# Supplementary Note: Sequential Edits to a Helical Minibinder Against a Bacillota Transporter Domain

## Sequences and site

The target was a transporter from Bacillota, and the chain shown may be only one domain of it. The binder was a 94-residue helical minibinder. Structures and binding outcomes alike were computed by a prediction model; none was measured.

Target sequence: MGFIPQQGPTSPPPSYVPQMSPYAVDLGTISGCLDQYTFIWLNNGDSFWFYLTFVGRTSILGYRFFGGRWNPYTVNLREIISFSCY

Starting binder sequence: VNKKAFKEFMELFRSQISLAIEINRALRNGDSDVRSLAPEFLEITDEDLDEIERFLDEEAESASDEERKELDMMFDFVEFFKSIKRKLKKLAKQ

The predicted pose of the binder on its target:
């Protein structure tokens, strides 16, 4: 294996945090955030920038930014209370 | 859940996930360079994916709610890799 794949986007996420909608969002629309920085709020109180690369039946796959880099990460759709992307 | 098998399958996916993500982006963007990457990606075979899916079906029958979250993640990995391999096979036939 001579190819070393790029791990996530080349830039860190935006420095701002979007305002969360006070209402639950339709998770069926999250595929509109493919290949975009997506801010995610979880029902456990966590929130973070995510780079969305795949929407599965029960989860999304992509990268979460922590430790100064993008890390592969999966989020269960049932745990998401809101998301925001442009 | 059979922890040994689960860890082995997760390591297989983990070793290839960044490459798979980059190939998927190239496929969506119509990037011709993806053809030069496809042979190196094929370390995960269709047989591997079928075996993992059978494992997931069996483990899901008795999984707790917490265990099911992890199995669901692996199901999505299986579907992700299958979709990429299907697209690469179509491209190779052109």
């Amino acid at each position: 294996m001579g190819f070393i794949p790029q791990q996530g986007p080349t830039s860190p996420p935006p420095s701002y945090v979007p305002q969360m909608s006070p209402y639950a969002v339709d998770l069926g629309t999250i595929s509109g955030c493919l290949d975009q920085y997506t801010f995610i709020w979880l029902n456990n109180g966590d929130s973070f920038w995510f780079y969305l690369t795949f929407v599965g039946r029960t989860s999304i796959l992509g990268y979460r930014f922590f430790g100064g880099r993008w890390n592969p990460y999966t989020v269960n759709l049932r745990e998401i209370i809101s998301f925001s992307c442009y | 859940v059979n922890k040994k098998a689960f860890k082995e399958f997760m390591e297989l996916f983990r070793s290839q996930i960044s490459l798979a993500i980059e190939i998927n982006r190239a496929l969506r963007n119509g990037d011709s360079d993806v053809r030069s990457l496809a042979p190196e990606f094929l370390e995960i075979t269709d047989e591997d994916l079928d075996e993992i899916e059978r494992f997931l079906d069996e483990e899901a029958e008795s999984a707790s709610d917490e265990e099911r979250k992890e199995l669901d993640m692996m199901f999505d990995f299986v579907e992700f890799f299958k979709s990429i391999k299907r697209k690469l096979k179509k491209l190779a036939k052109q």

The modelled site on the target combined strand residues (D35, Y51, T53, F54, S59, L61, Y63, P72, Y73, T74, N76) with loop residues (F3, G8, P9, G56, R57, T58, G62) and the helical R78. It was therefore largely apolar and aromatic, with a few charged or hydrogen-bonding points.

The starting binder met it mainly through helices 1 and 4. On helix 1, I17 lay against target L61 and P72, I21 against T53 and Y63, and R28 formed a salt bridge with D35. On helix 4, F77 and F80 covered L61, with F80 also reaching F54, while D76 hydrogen-bonded to the loop at R57, T58 and S59. Helix 2 contributed L37, near F3. Each trial below changed the incumbent, the best design so far.

## Trial 1: E79->S

It was E79->S, on helix 4, that was evaluated first, and the resulting binder was predicted to bind about as tightly as the incumbent. E79 had no steady target contact to lose, which may be why removing its charge mattered little. The model did not place the variant confidently, so S79's own contacts are unknown. The incumbent stayed as it was.

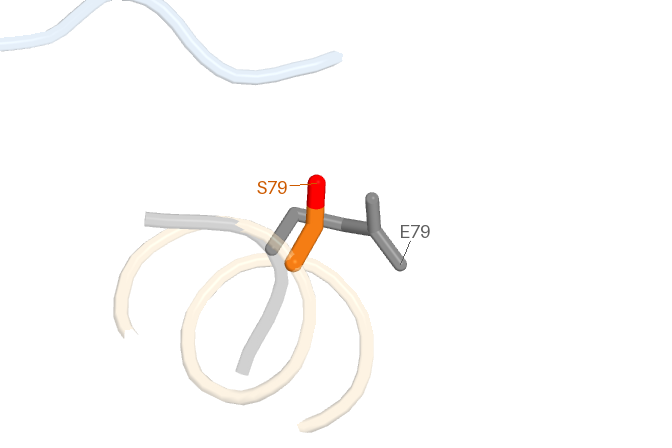
Close-up of E79->S, with the old side chain in gray and the new one in orange; no target residue (blue) is close enough to be drawn. In every panel, a dashed line is a polar contact in that particular model; a bond that most other predictions lack is treated as absent in the text.

## Trial 2: F80->Y

With F80->Y, on helix 4, predicted binding decreased relative to the incumbent. F80 had rested on target F54 and L61, an apolar pair. Tyrosine keeps the ring but adds a polar hydroxyl, which plausibly suits that surface less well. The variant's pose was uncertain, so this remains an inference. F80 was retained.

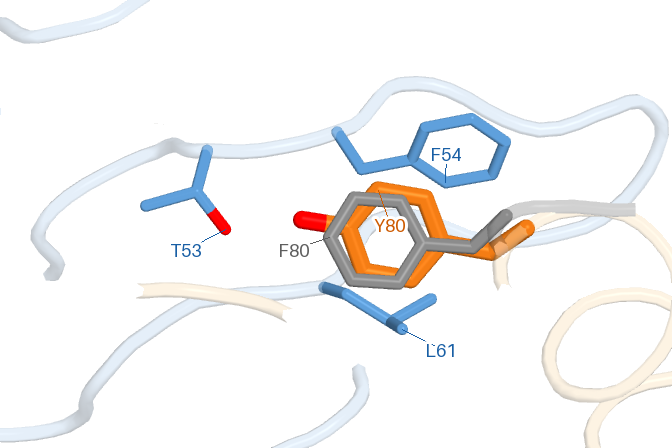
Close-up of F80->Y with target residues T53, F54 and L61.

## Trial 3: D72->E with F80->W

The variant carrying D72->E and F80->W, both on helix 4, was set against the incumbent, and its predicted binding was judged worse. D72 had sat against target T58, and F80 against F54 and L61. The larger tryptophan may have fitted poorly where phenylalanine had been, but the complex was not confidently modelled and the two edits were not separated. Neither was kept.

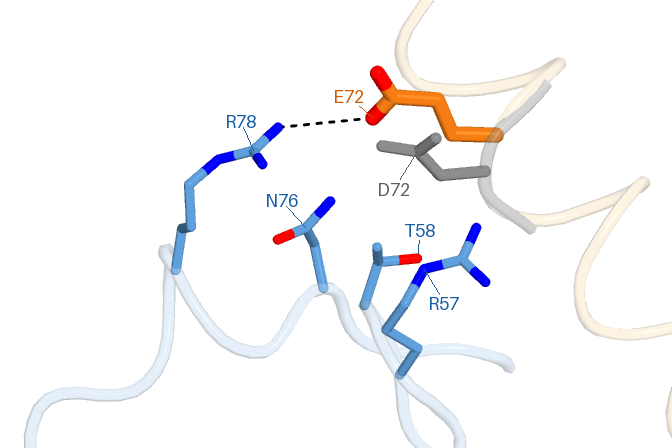
Close-up of D72->E with target residues R57, T58, N76 and R78.

## Trial 4: L37->K with F80->I

L37->K on helix 2 and F80->I on helix 4 were introduced together, and the predicted binding was inferior to the incumbent's. L37 had touched target F3, and F80 had covered F54 and L61. One edit put a charge in place of an apolar side chain; the other removed an aromatic ring. Either could have cost binding, and without a reliable pose the loss cannot be divided between them. The incumbent was unchanged.

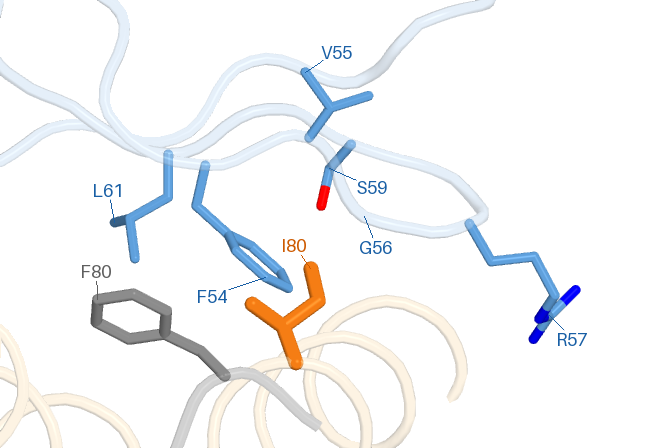
Close-up of F80->I, laid onto the earlier design's pose, with target residues F54, V55, G56, R57, S59 and L61.

## Trial 5: R25->M

When R25->M was introduced on helix 1, predicted binding to the target improved. R25 had made only marginal contact with target G8, D35 and Y51. M25 settled against G8, P9, Y51 and Y63. An uncharged, flexible side chain probably suits this mostly apolar patch better than arginine does. M25 was carried forward.

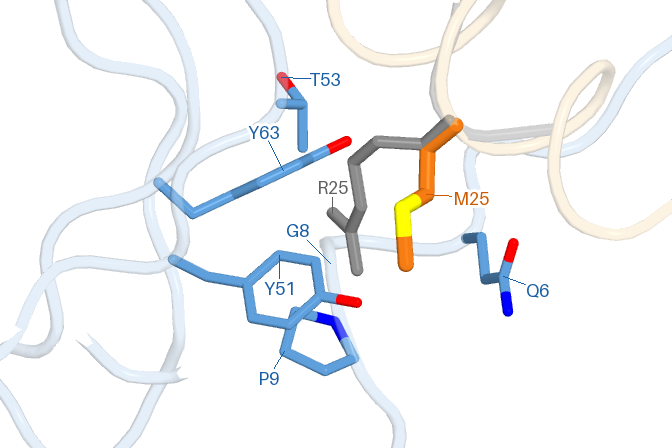
Close-up of R25->M, the old binder laid onto the new pose, with target residues Q6, G8, P9, Y51, T53 and Y63.

## Trial 6: I17->N with D72->N

It was the pair I17->N (helix 1) and D72->N (helix 4) that was evaluated next, and the resulting binder was predicted to be looser than the incumbent. N17 lay against target L61 and hydrogen-bonded to T74. N72 kept its contact with T58 and hydrogen-bonded to R57, but the salt bridge from D72 to R78 was gone. Contacts from the binder's I23 and A26 to F3 also disappeared. Lost charge pairing and a polar group beside L61 are both possible causes; the trial does not separate them. Both original residues stayed.

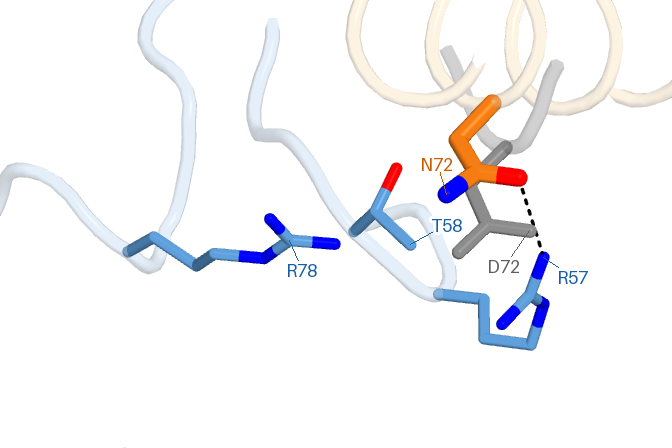
Close-up of D72->N with target residues R57, T58 and R78.

## Trial 7: I17->F

Once I17->F, on helix 1, was considered, binding was expected to decrease relative to the incumbent. I17 had only grazed target L61 in this background, so there was apparent scope for a larger apolar side chain. The variant had no dependable pose, however, and the contacts do not explain the result. I17 remained.

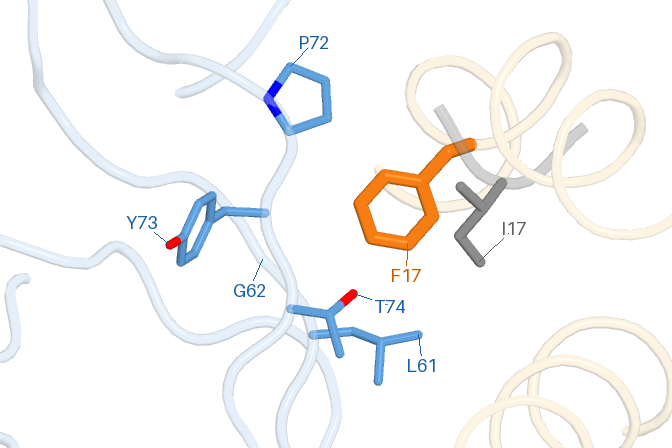
Close-up of I17->F with target residues L61, G62, P72, Y73 and T74.

## Trial 8: I21->W

The I21->W variant, one helical turn along from position 17, was compared with the incumbent, and its predicted binding was judged far worse. I21 had nestled against target Y63 and P72. Tryptophan is much bulkier and may not have been accommodated there, although its placement was too uncertain to show this directly. I21 remained.

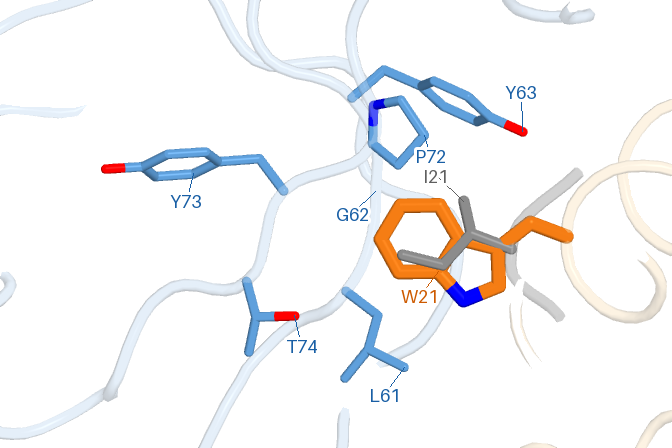
Close-up of I21->W with target residues L61, G62, Y63, P72, Y73 and T74.

## Trial 9: R14->W

The R14->W variant, near the start of helix 1, was set against the incumbent, and its predicted binding was found to be superior. R14 had made no steady contact with the target. W14 lay across P72, Y73 and T74, and the binder's M25 additionally reached T53. A broad aromatic surface beside proline and tyrosine is a reasonable explanation for the gain. W14 joined M25 in the incumbent.

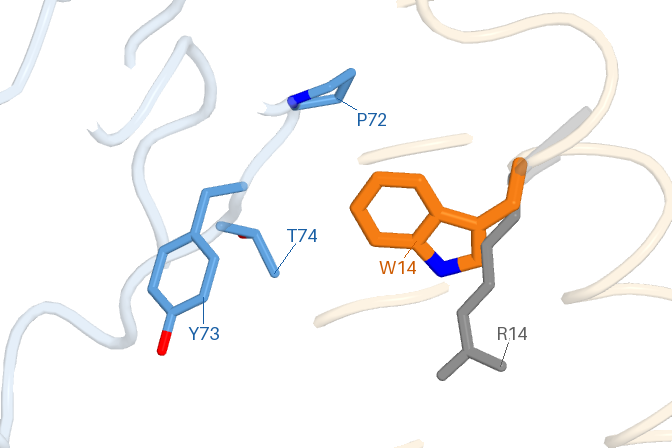
Close-up of R14->W, the old binder laid onto the new pose, with target residues P72, Y73 and T74.

## Trial 10: I17->F, with W14 present

When I17->F was introduced into this newer incumbent, predicted binding was weakened by a large margin. F17 still covered target L61 and P72 and added G62, but neighbors shifted: L19 and E22 lost contact with F3, and I21 lost L61. A new hydrogen bond from S18 to Y63 did not compensate. The larger ring probably disturbed the packing around it. I17 was retained.

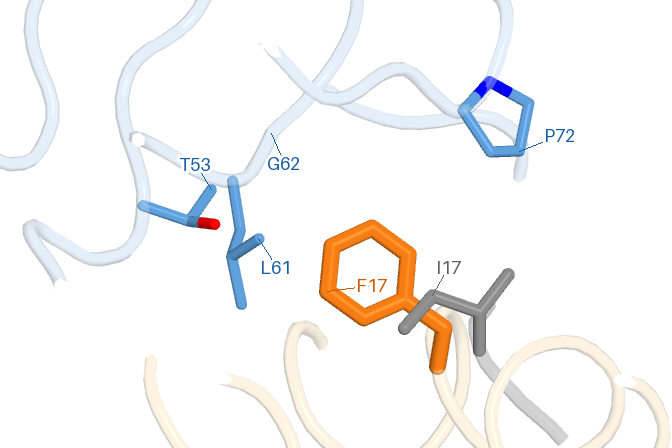
Close-up of I17->F with target residues T53, L61, G62 and P72.

## Trial 11: I17->F with I21->L

It was I17->F together with I21->L, both on helix 1, that was evaluated next, and the resulting binder was predicted to be far tighter than the incumbent. F17 now reached target L61, P72, Y73 and T74. L21 touched T53, G62, Y63 and P72, and its backbone hydrogen-bonded to Y63. N24 gained T53, and M25 gained G8 and P9, while W14 gave up P72 and Y73 and L19 gave up P5.

F17 had fared worse beside I21 in this same background, so L21 plausibly let the larger ring fit. L21 without F17 was not tried. Both edits were carried forward.

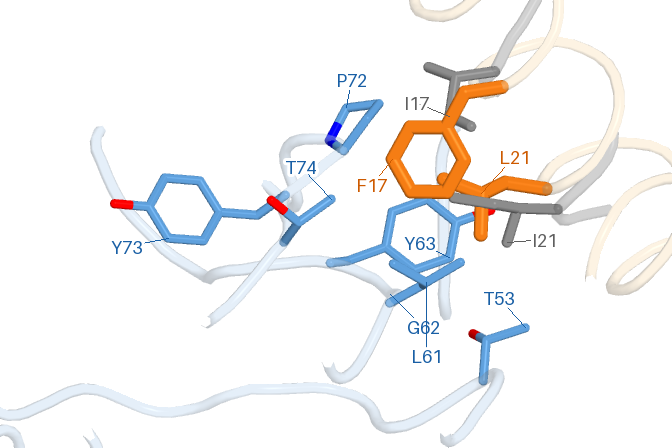
Close-up of I17->F and I21->L with target residues T53, L61, G62, Y63, P72, Y73 and T74.

## Trial 12: R28->K with F77->I

Once R28->K (helix 1) and F77->I (helix 4) were considered together, binding was expected to stay about level with the incumbent. K28 kept both its contact and its salt bridge with target D35. I77 kept L61 but lost T74. Retained positive charge and retained apolar character probably account for the small net effect. Neither edit was adopted.

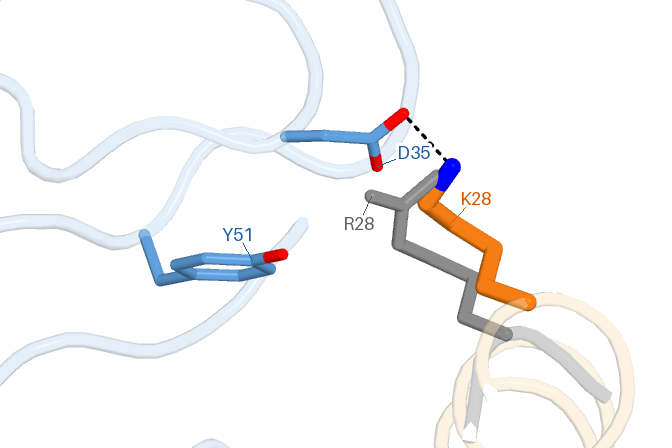
Close-up of R28->K with target residues D35 and Y51.

## Trial 13: K69->E

The K69->E variant, on helix 4, was compared with the incumbent, and its predicted binding was judged roughly equivalent. K69 had only skimmed target N76 and R78. E69 hydrogen-bonded to N76 and formed a salt bridge with R78, but it also sat close to the target's own E79, a like charge. That repulsion may have offset the attraction; contacts to T74 from W14, M73 and F77 were lost too. K69 stayed.

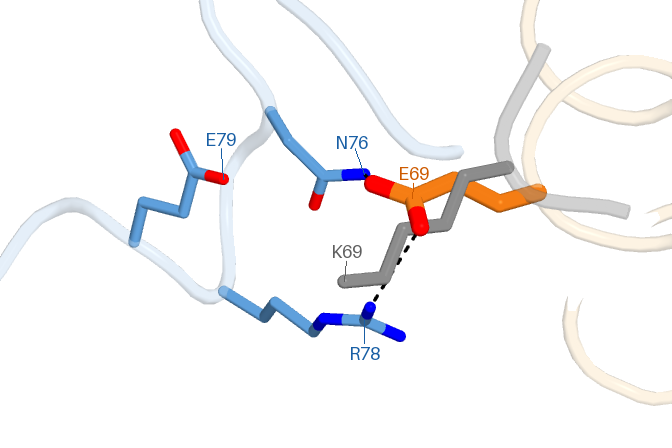
Close-up of K69->E with target residues N76, R78 and E79.

## Trial 14: F77->I

The F77->I variant was set against the incumbent on its own, and its predicted binding was nearly indistinguishable. I77 held target L61 and gave up T74; elsewhere, W14 gained P72 and F17 lost Y73. An apolar side chain, aromatic or not, seemed sufficient here. F77 stayed.

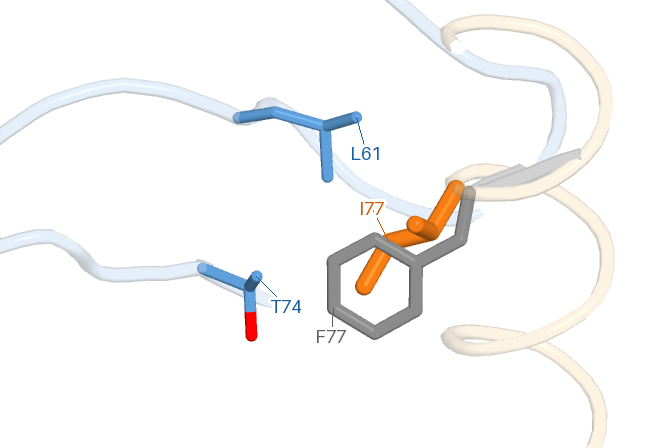
Close-up of F77->I with target residues L61 and T74.

## Trial 15: R28->K

When R28->K was introduced alone, predicted binding was left essentially unchanged. K28 still lay against target D35, though the salt bridge was no longer seen, and W14, M73 and F77 lost T74. Lysine keeps the positive charge beside an acidic residue, which may be what matters most. R28 stayed.

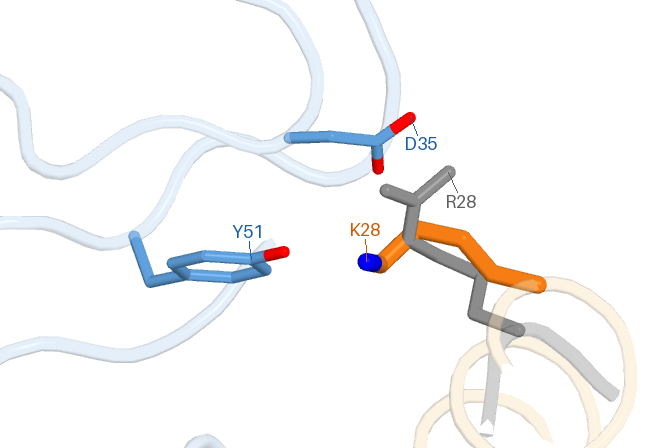
Close-up of R28->K with target residues D35 and Y51.

## Trial 16: F77->Y

It was F77->Y that was evaluated next, and the resulting binder was predicted to be looser than the incumbent. Y77 kept target L61 and T74 and even gained a hydrogen bond to T74. Yet W14 and F17 both lost T74, and F17 also lost Y73. A polar hydroxyl in a mainly apolar setting may have cost more than its bond returned. F77 stayed.

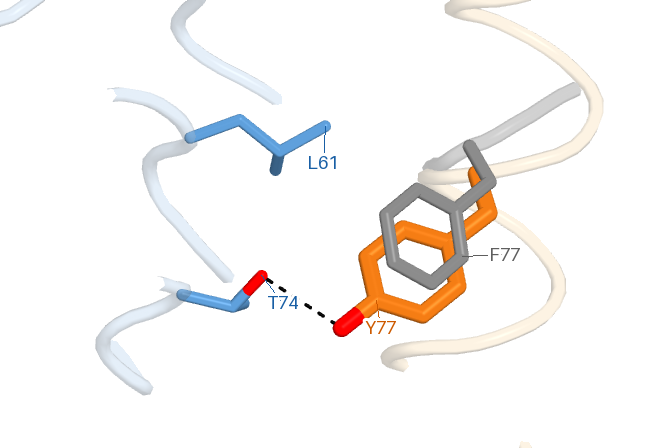
Close-up of F77->Y with target residues L61 and T74.

## Trial 17: K69->E with D72->E

Once K69->E and D72->E, both on helix 4, were considered together, binding was expected to remain about level with the incumbent. E69 hydrogen-bonded to target N76 but again lay near the target's E79. E72 kept T58 and formed a salt bridge with R78, while F77 lost T74. As before, attraction and like-charge repulsion may have roughly cancelled. Neither edit was adopted.

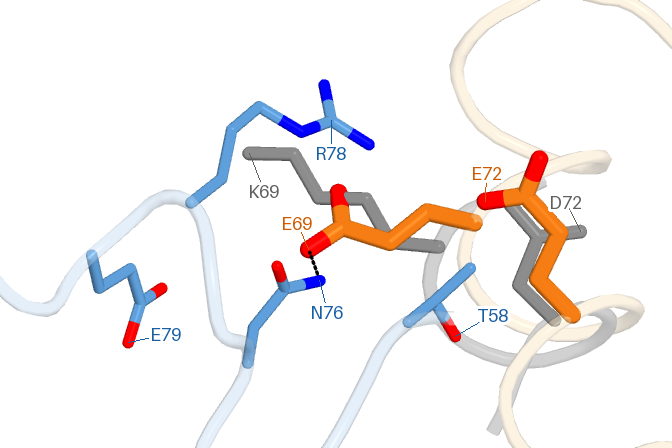
Close-up of K69->E and D72->E with target residues T58, N76, R78 and E79.

## The final design

The best design was the one carrying R14->W, I17->F, I21->L and R25->M, all on helix 1. Its binding was predicted to be far better than the starting design's, with a confidently modelled interface.

Final binder sequence: VNKKAFKEFMELFWSQFSLALEINMALRNGDSDVRSLAPEFLEITDEDLDEIERFLDEEAESASDEERKELDMMFDFVEFFKSIKRKLKKLAKQ

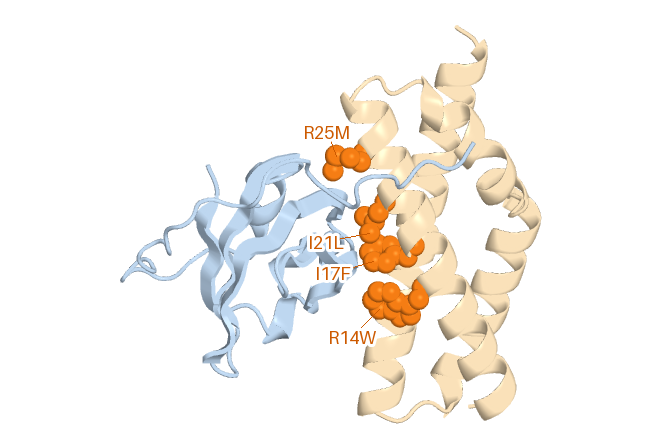
The whole final complex, with the target in pale blue, the binder in pale orange and the side chains that differ from the start as orange spheres.

## What this target wants from a binder

The predictions favored a helix 1 that presents a continuous apolar face. Position 14 favored tryptophan near P72, Y73 and T74, and position 25 favored methionine near G8, P9 and Y51; arginine was the poorer choice at both. Positions 17 and 21 should be designed together: phenylalanine at 17 was favored only with leucine at 21, and tryptophan at 21 is best avoided.

On helix 4, phenylalanine at 80, against F54 and L61, was the safest choice. Tyrosine alone was disfavored, and tryptophan and isoleucine did poorly in combinations that leave some doubt. Position 77 accepted phenylalanine or isoleucine against L61, but not tyrosine.

Charge served best at the edges. A positive side chain at 28 suits D35, whether arginine or lysine. D76, never varied, held the R57–S59 loop through hydrogen bonds and is sensibly kept. An acidic residue at 72 can pair with R78, though its separate value was not isolated. Acid at 69 brought no predicted gain, perhaps because the target's E79 lies close by. The general caution is that an added polar contact did not by itself predict tighter binding.